# Nanobody substitutions against a Hymenobacter rhodanese-like protein

A methionine begins the target chain, offering a flexible, hydrophobic side chain beside a patch of valines. The target is a rhodanese-like domain-containing protein from Hymenobacter, possibly a single domain of it, and the binder is a nanobody. Every structure and binding outcome here comes from computation, with nothing measured.

Target sequence: MVVLDVRTPEEFSTGHLRGAQNLNFRDPNFPSLLAGLDTTKTYVLYCASGNRSGKASVLMQEKGFRKLVNAGAYKDLKAAGVKTE

Starting nanobody: QVQLQESGGGLVQPGGSLRLSCAASGRTSNLYIMGWFRQAPGKGREFVASIFWAAGDTDYTDSVKGRFTISRDNAKNTMYLQMNNLKPEDTATYYCARGTTLGLGRDAEDYPHWGQGTQVTVSS

Predicted starting complex, target first:
Amino acid sequence: MVVLDVRTPEEFSTGHLRGAQNLNFRDPNFPSLLAGLDTTKTYVLYCASGNRSGKASVLMQEKGFRKLVNAGAYKDLKAAGVKTE
Amino acid sequence: QVQLQESGGGLVQPGGSLRLSCAASGRTSNLYIMGWFRQAPGKGREFVASIFWAAGDTDYTDSVKGRFTISRDNAKNTMYLQMNNLKPEDTATYYCARGTTLGLGRDAEDYPHWGQGTQVTVSS
């Protein structure tokens, strides 16, 4: 299971979920970055509001990713007690 | 507020089976981990199994692999532990727990919410 923070590197550096991997959805190379990922793993995506993570989830589903969870907004996850760093 | 209630414990002979249930209440998202821990007399709490609620991914301690199965029923907000081929060393109080991590966690510190426990005794 992999947690993806699809926010910008700047957003990520100001605080992110513990153990999250940053994969910037607004990077023009985002589709190419997906090619390096194991499509059989479970991916949990979040961003600032849930909008980018929702769009990223749709694109990943189209590319054959099997188990995708849109976890929504970083601040809601942090307020719910998910560990951050 | 999360409230957890275990049931299904009891006395069973070696080789027997039990199914534990953990009913969860309170308003929560699907973005959490739930787990089973056990504590034998004179020992600390030991990780048994966990499930990531949203996706159903599971993890087990080595000593129960192939014998125990963790599962969930989203509609009932209930977690289960099917325990087959029970051994005397499985004797313990079994606790359900709910964690705040999105990953599969084995450490009790990752679980701020705990049930009251249910006793499982495996004895000839």
């Amino acid at each position: 299971m992999v947690v993806l923070d699809v926010r910008t590197p700047e957003e990520f550096s100001t605080g992110h979920l513990r153990g999250a991997q940053n994969l910037n959805f607004r990077d023009p190379n985002f589709p190419s970055l997906l090619a390096g990922l194991d499509t059989t793993k479970t991916y949990v995506l979040y961003c600032a509001s849930g909008n980018r993570s929702g769009k990223a989830s749709v694109l990943m589903q189209e590319k054959g990713f099997r188990k995708l969870v849109n976890a929504g907004a970083y601040k809601d996850l942090k307020a719910a007690g998910v560990k951050t760093e | 507020q999360v409230q957890l209630q275990e049931s299904g414990g009891g006395l069973v002979q070696p080789g027997g089976s039990l199914r534990l249930s953990c009913a969860a209440s309170g308003r929560t998202s699907n973005l959490y981990i739930m787990g089973w821990f056990r504590q034998a007399p004179g020992k600390g709490r030991e990780f048994v199994a966990s499930i990531f609620w949203a996706a159903g991914d599971t993890d087990y301690t080595d000593s129960v692999k192939g014998r125990f199965t963790i599962s969930r029923d989203n509609a009932k907000n209930t977690m289960y532990l099917q325990m087959n081929n029970l051994k005397p060393e499985d004797t313990a109080t079994y606790y359900c727990a709910r964690g705040t991590t999105l990953g599969l966690g084995r450490d009790a510190e990752d679980y701020p919410h705990w049930g009251q426990g249910t006793q499982v005794t495996v004895s000839s």

Numbering is sequential along each chain and follows no antibody scheme. Each mutant carries substitutions in the nanobody and is compared with the incumbent, the best design so far.

## Phe52→Asn/Gly103→Thr

Introducing Phe52→Asn/Gly103→Thr sharply lowers predicted affinity. Phe52, in CDR2, packs against target Met1 and Val44, while Gly103, in CDR3, grazes Met1. The mutant has no reliable pose. A small amide plausibly covers this nonpolar patch poorly, though either substitution could contribute.

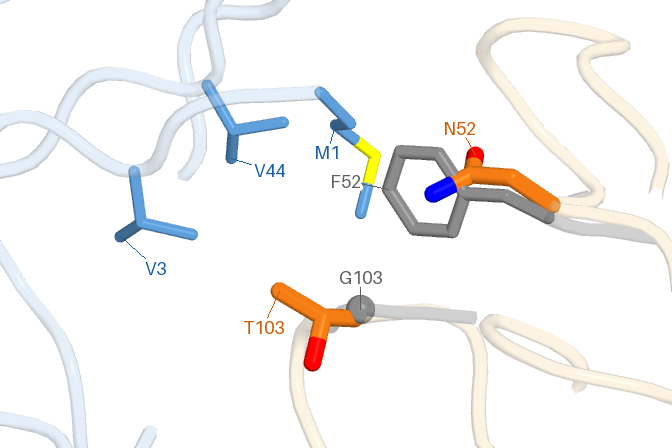
Phe52→Asn/Gly103→Thr is overlaid on the earlier pose near Met1, Val3 and Val44, with old side chains gray, new ones orange and target residues blue. Each close-up shows one of several predicted models, with close polar atoms joined by dashes; the description keeps to bonds found in a majority of the models.

## Asp57→Pro

The Asp57→Pro mutant is predicted to bind less strongly than the incumbent. Asp57, in CDR2, packs against and hydrogen-bonds to target Thr42 and forms a salt bridge with Lys67. Proline offers neither charge nor side-chain hydrogen bonding, which may explain why docking becomes uncertain.

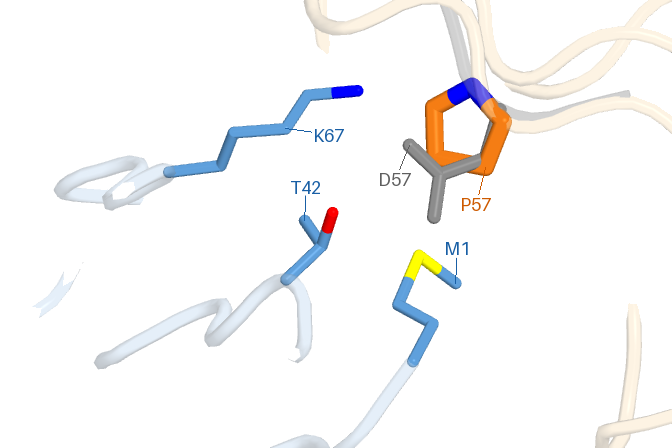
Asp57→Pro is overlaid on the earlier pose beside target Met1, Thr42 and Lys67.

## Asp110→Tyr

Swapping in Asp110→Tyr leaves a weaker predicted binder. This CDR3 aspartate pairs with target Lys83, and neutral tyrosine cannot supply that salt bridge. No dependable pose emerges.

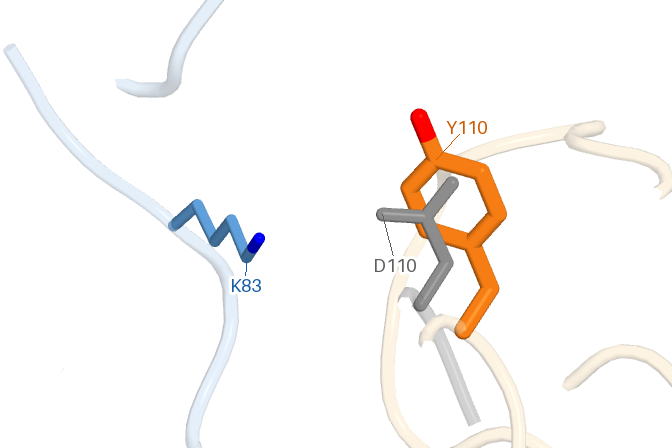
Asp110→Tyr is shown with target Lys83.

## Ala54→Ile/Asp57→Glu

For Ala54→Ile/Asp57→Glu, the computed call is weakened binding. Ala54, in CDR2, rests on target Val69, where isoleucine may be too bulky. Glutamate keeps the charge facing Lys67 but reaches farther. With the pose unsettled, neither effect can be isolated.

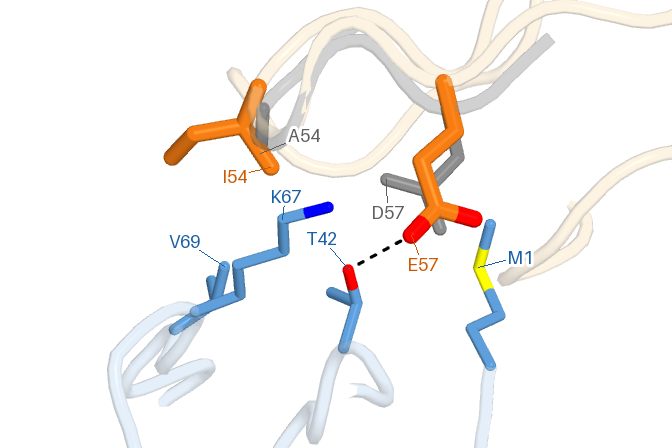
Ala54→Ile/Asp57→Glu is shown with target Met1, Thr42, Lys67 and Val69.

## Gly103→Thr/Asp110→Trp

Gly103→Thr/Asp110→Trp gives a predicted affinity loss. Threonine adds a branched side chain near target Met1, and tryptophan removes the charge that pairs with Lys83. Placement is again uncertain, consistent with a need for an acid at binder position 110.

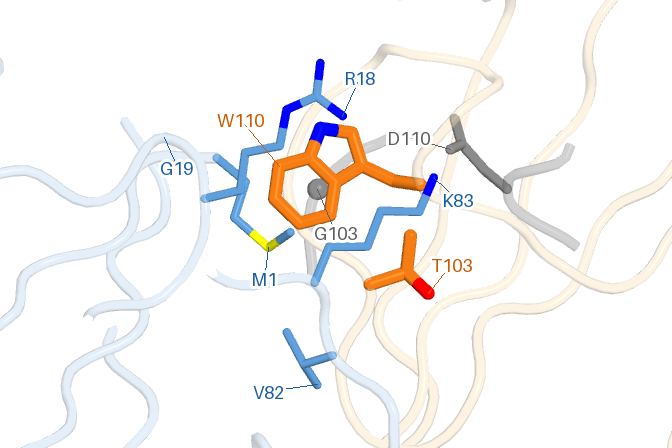
Gly103→Thr/Asp110→Trp is shown with target Met1, Arg18, Gly19, Val82 and Lys83.

## Phe52→Leu/Gly103→Leu

Introducing Phe52→Leu/Gly103→Leu decreases modelled affinity. Position 52 stays hydrophobic but loses the broad ring that covers target Met1 and Val44, while position 103 gains bulk. The model cannot place the mutant securely, and either change could be responsible.

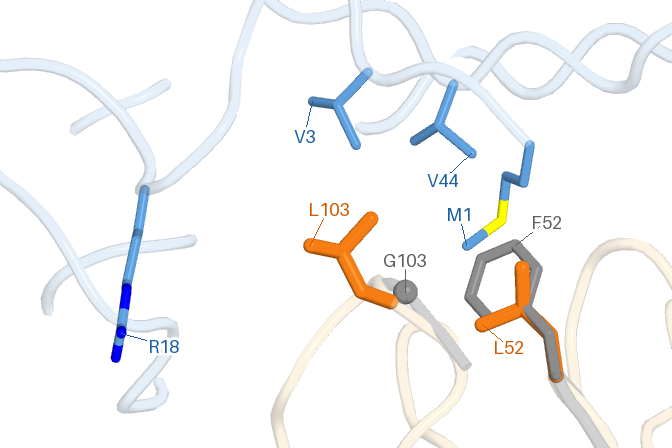
Phe52→Leu/Gly103→Leu is shown with target Met1, Val3, Arg18 and Val44.

## Thr100→Ala

The Thr100→Ala mutant is expected to bind about as strongly as the incumbent, which stays. Thr100, in CDR3, packs on target Gly81 and hydrogen-bonds to its backbone. Alanine only brushes Ala80, Gly81 and Val82, so the hydrogen bond appears dispensable.

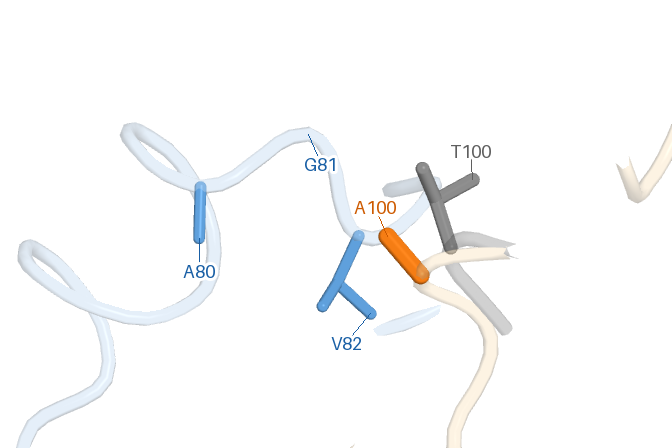
Thr100→Ala is shown with target Ala80, Gly81 and Val82.

## Leu31→Glu/Asp57→Tyr

Swapping in Leu31→Glu/Asp57→Tyr leaves a far weaker predicted binder, with no trustworthy pose. Leu31, in CDR1, lies against target Ala71, an unpromising neighbor for a charge. Tyrosine also forfeits the salt bridge to Lys67, so both changes are suspect.

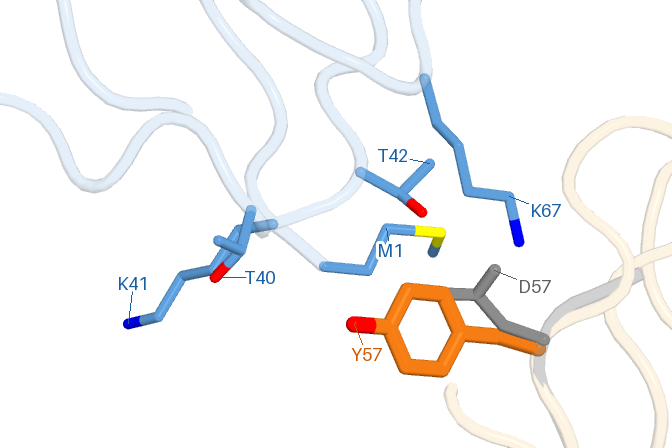
Asp57→Tyr is overlaid on the earlier pose near target Met1, Thr42 and Lys67.

## Gly103→Leu

For Gly103→Leu, the computed call is improved binding, and this mutant becomes the incumbent. Where glycine barely reaches target Met1, leucine packs against Val2, Val3 and Gly19, probably burying more nonpolar surface.

Binder Thr100 exchanges its hydrogen bond to target Gly81 for a backbone-to-backbone bond with Lys83. Binder Thr101 now packs on Lys83, and Asp57 on Met1. Since Leu103 helps alone, Phe52→Leu is the likely liability in their earlier pairing.

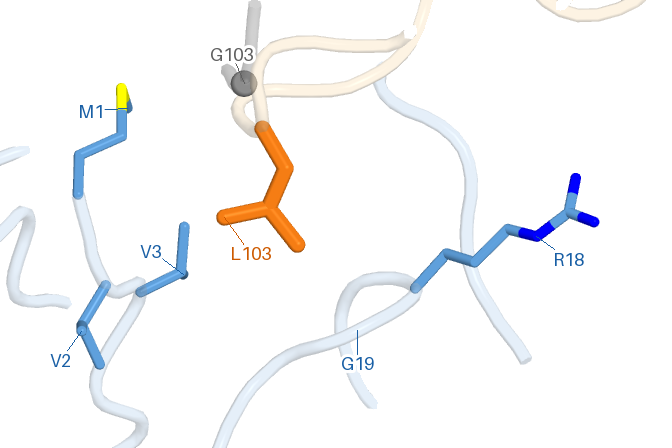
Gly103→Leu is shown with target Met1, Val2, Val3, Arg18 and Gly19.

## Ala54→Met/Leu104→Trp

Ala54→Met/Leu104→Trp gives a large predicted affinity loss. In the incumbent, Ala54 lightly touches target Val69, and Leu104, in CDR3, packs on Met1. Both replacements are larger, so crowding at either site could explain the unresolved pose.

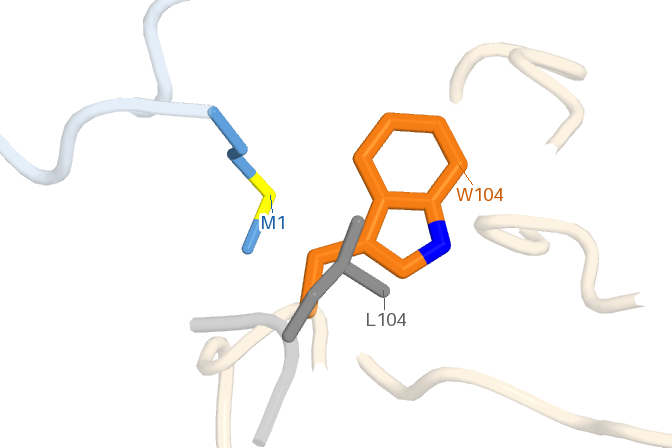
Leu104→Trp is shown with target Met1.

## Asp57→Glu/Leu104→Ile

Introducing Asp57→Glu/Leu104→Ile lowers predicted affinity. Glutamate lengthens the acid that meets target Thr42 and Lys67, while isoleucine moves a branch closer to the backbone beside Met1. Docking becomes doubtful although charge and hydrophobicity are preserved, suggesting that shape matters at one or both positions.

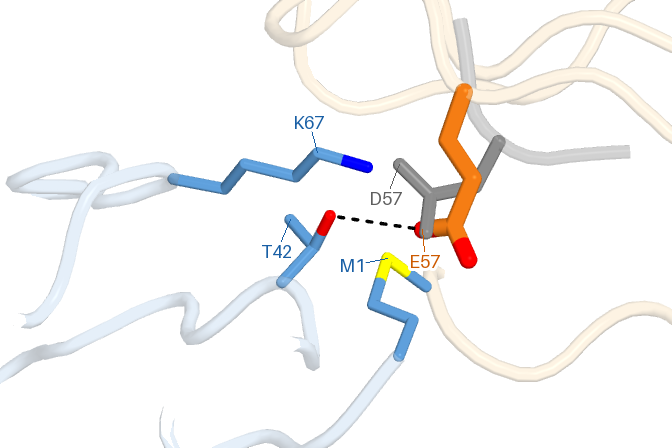
Asp57→Glu is shown with target Met1, Thr42 and Lys67.

## Leu31→Ile/Pro112→Gly

The Leu31→Ile/Pro112→Gly mutant is predicted to bind far more strongly and takes over as incumbent. Ile31 keeps the contact with target Ala71 and also reaches the helix residue Leu77. Position 112, in CDR3, has no lasting target contact before or after, though glycine may free the loop.

Binder Phe52 gains packing on target Val69, while Thr101 loses its packing on Lys83 and Asp110 loses a salt bridge to Arg18. Better hydrophobic fit may outweigh these losses, but neither substitution can take sole credit.

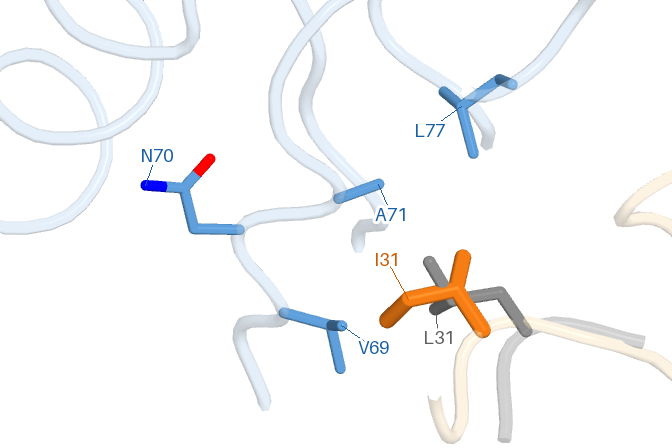
Leu31→Ile is shown with target Val69, Asn70, Ala71 and Leu77.

## Thr100→Leu

Swapping in Thr100→Leu leaves a roughly equal predicted binder, so the incumbent keeps threonine. Both residues pack on target Lys83 and share a backbone-to-backbone hydrogen bond with it, which needs no particular side chain. Binder Leu102 gains contact with target Leu17, without evident benefit.

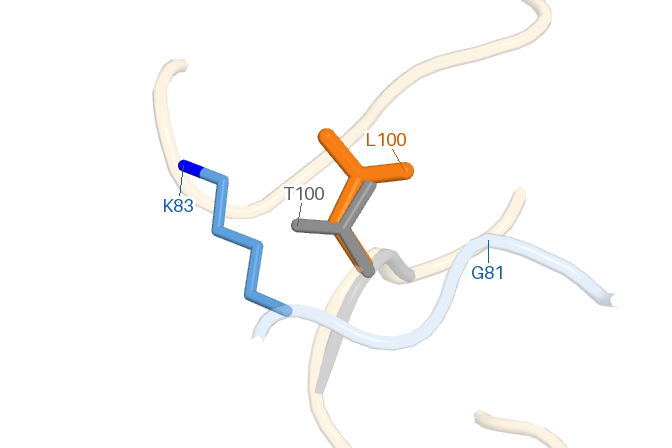
Thr100→Leu is shown with target Gly81 and Lys83.

## Ile31→Tyr/Asp57→Leu

For Ile31→Tyr/Asp57→Leu, the computed call is greatly weakened binding, without a credible pose. Tyrosine may overfill the space by target Ala71 and Leu77. Leucine resembles aspartate in shape but cannot make its polar bonds to Thr42 and Lys67.

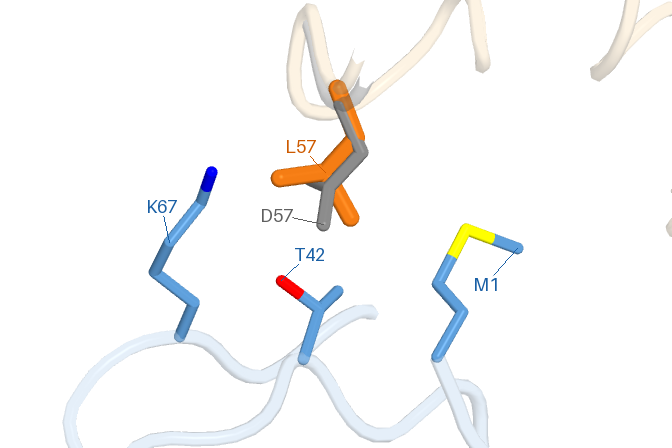
Asp57→Leu is overlaid on the earlier pose beside target Met1, Thr42 and Lys67.

## Asp57→Ile/Arg98→Tyr

Asp57→Ile/Arg98→Tyr gives a steep predicted affinity loss and uncertain docking. Arg98, in CDR3, only skims target Ala80, whereas Asp57 engages Met1, Thr42 and Lys67. Losing the acid is the readier explanation, although arginine could support the loop's shape.

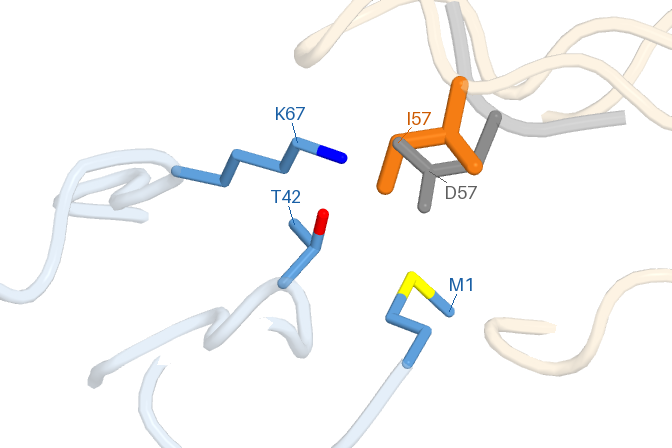
Asp57→Ile is shown with target Met1, Thr42 and Lys67.

## Asp57→Trp/Leu103→His

Introducing Asp57→Trp/Leu103→His greatly decreases modelled affinity. Tryptophan puts a bulky neutral ring where the acid meets target Lys67, and histidine brings polarity to where leucine packs on Val3. Either could account for the lack of a convincing pose.

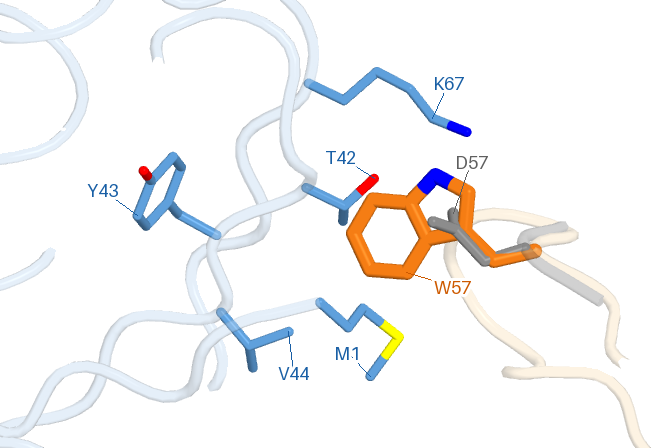
Asp57→Trp is overlaid on the earlier pose near target Met1, Thr42, Val44 and Lys67.

## Thr101→Ser

The Thr101→Ser mutant is expected to bind less strongly than the incumbent. Thr101, in CDR3, grazes target Arg18 and Val82, while serine grazes only Arg18. So faint a contact hardly explains the loss, and the missing methyl may instead help shape the loop.

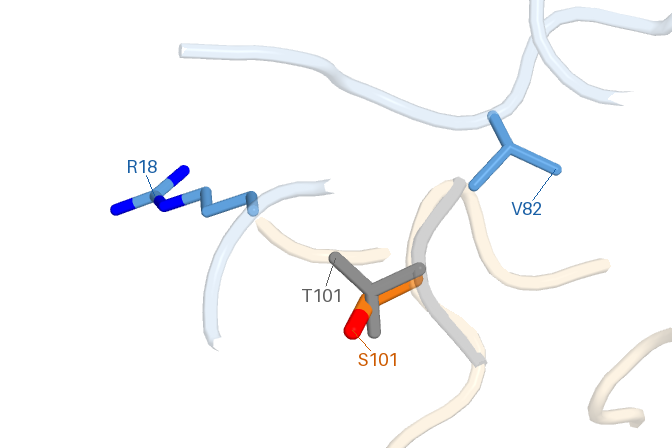
Thr101→Ser is shown with target Arg18 and Val82.

## Thr100→Leu/Gly105→Glu

Swapping in Thr100→Leu/Gly105→Glu yields a stronger predicted binder and a new incumbent. Leu100 preserves the backbone bond and packing with target Lys83. Position 105, in CDR3, makes no persistent target contact as either residue, but binder Asp110 regains salt bridges to Arg18 and Lys83.

Because Thr100→Leu alone is neutral, the gain points to Glu105, possibly in cooperation with Leu100. An indirect effect on loop shape or electrostatics is plausible.

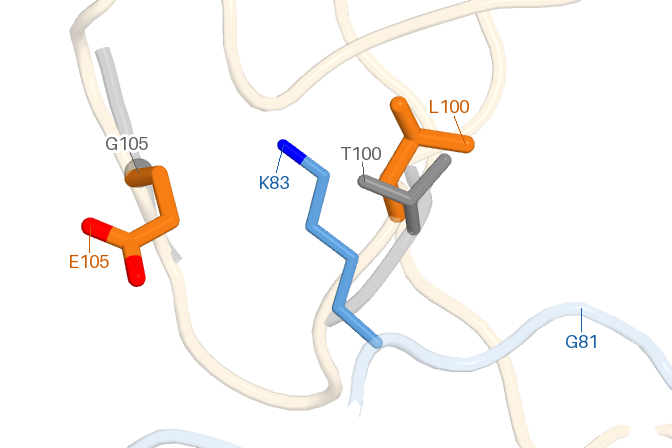
Thr100→Leu/Gly105→Glu is shown with target Gly81 and Lys83.

## What this target wants from a binder

The best design carries Leu31→Ile/Thr100→Leu/Gly103→Leu/Gly105→Glu/Pro112→Gly. It has a confidently modelled interface and is predicted to bind far better than the starting nanobody.

Final nanobody: QVQLQESGGGLVQPGGSLRLSCAASGRTSNIYIMGWFRQAPGKGREFVASIFWAAGDTDYTDSVKGRFTISRDNAKNTMYLQMNNLKPEDTATYYCARGLTLLLERDAEDYGHWGQGTQVTVSS

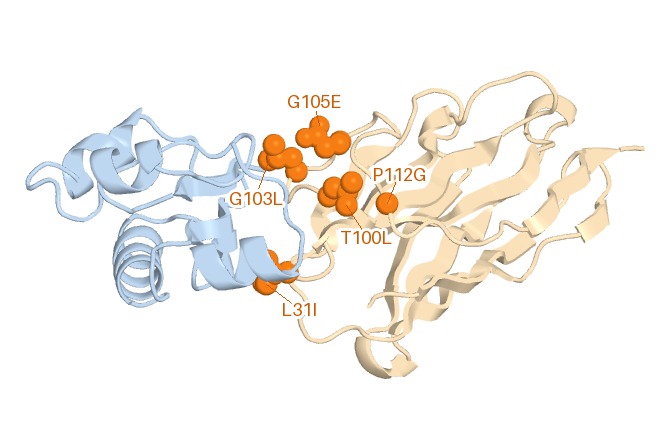
The final complex shows the target in pale blue and the binder in pale orange, with side chains that differ from the start as orange spheres.

The predictions favor close hydrophobic packing around the target's first residues. Binder Phe52 spreads its ring over target Met1, Val44 and Val69, Leu103 meets Val3, and Leu104 meets Met1. Nearby, binder Leu102 covers target Leu17 and Val82, and the small Ala54 rests on Val69. Binder Ile31 packs on target Ala71, though its Leu77 contact does not persist in the final model.

They also favor aspartates facing the target's basic residues: Asp57 for Lys67 and neighboring Thr42, and Asp110 for Arg18 and Lys83. Backbone hydrogen bonds join binder Ala55 to target Lys67, and binder Leu100 and Glu109 to Lys83. Position 100 tolerates varied side chains, whereas position 101 prefers threonine to serine. Glu105 and Gly112 accompany predicted gains without steadily touching the target.

The models argue against replacing either aspartate, shrinking Phe52, enlarging Ala54, reshaping Leu104, or putting polar groups at binder positions 31 and 103. Most of these warnings come from paired substitutions with uncertain poses, so they are less firm than the single-substitution evidence for Asp57, Thr101, Leu103 and Asp110.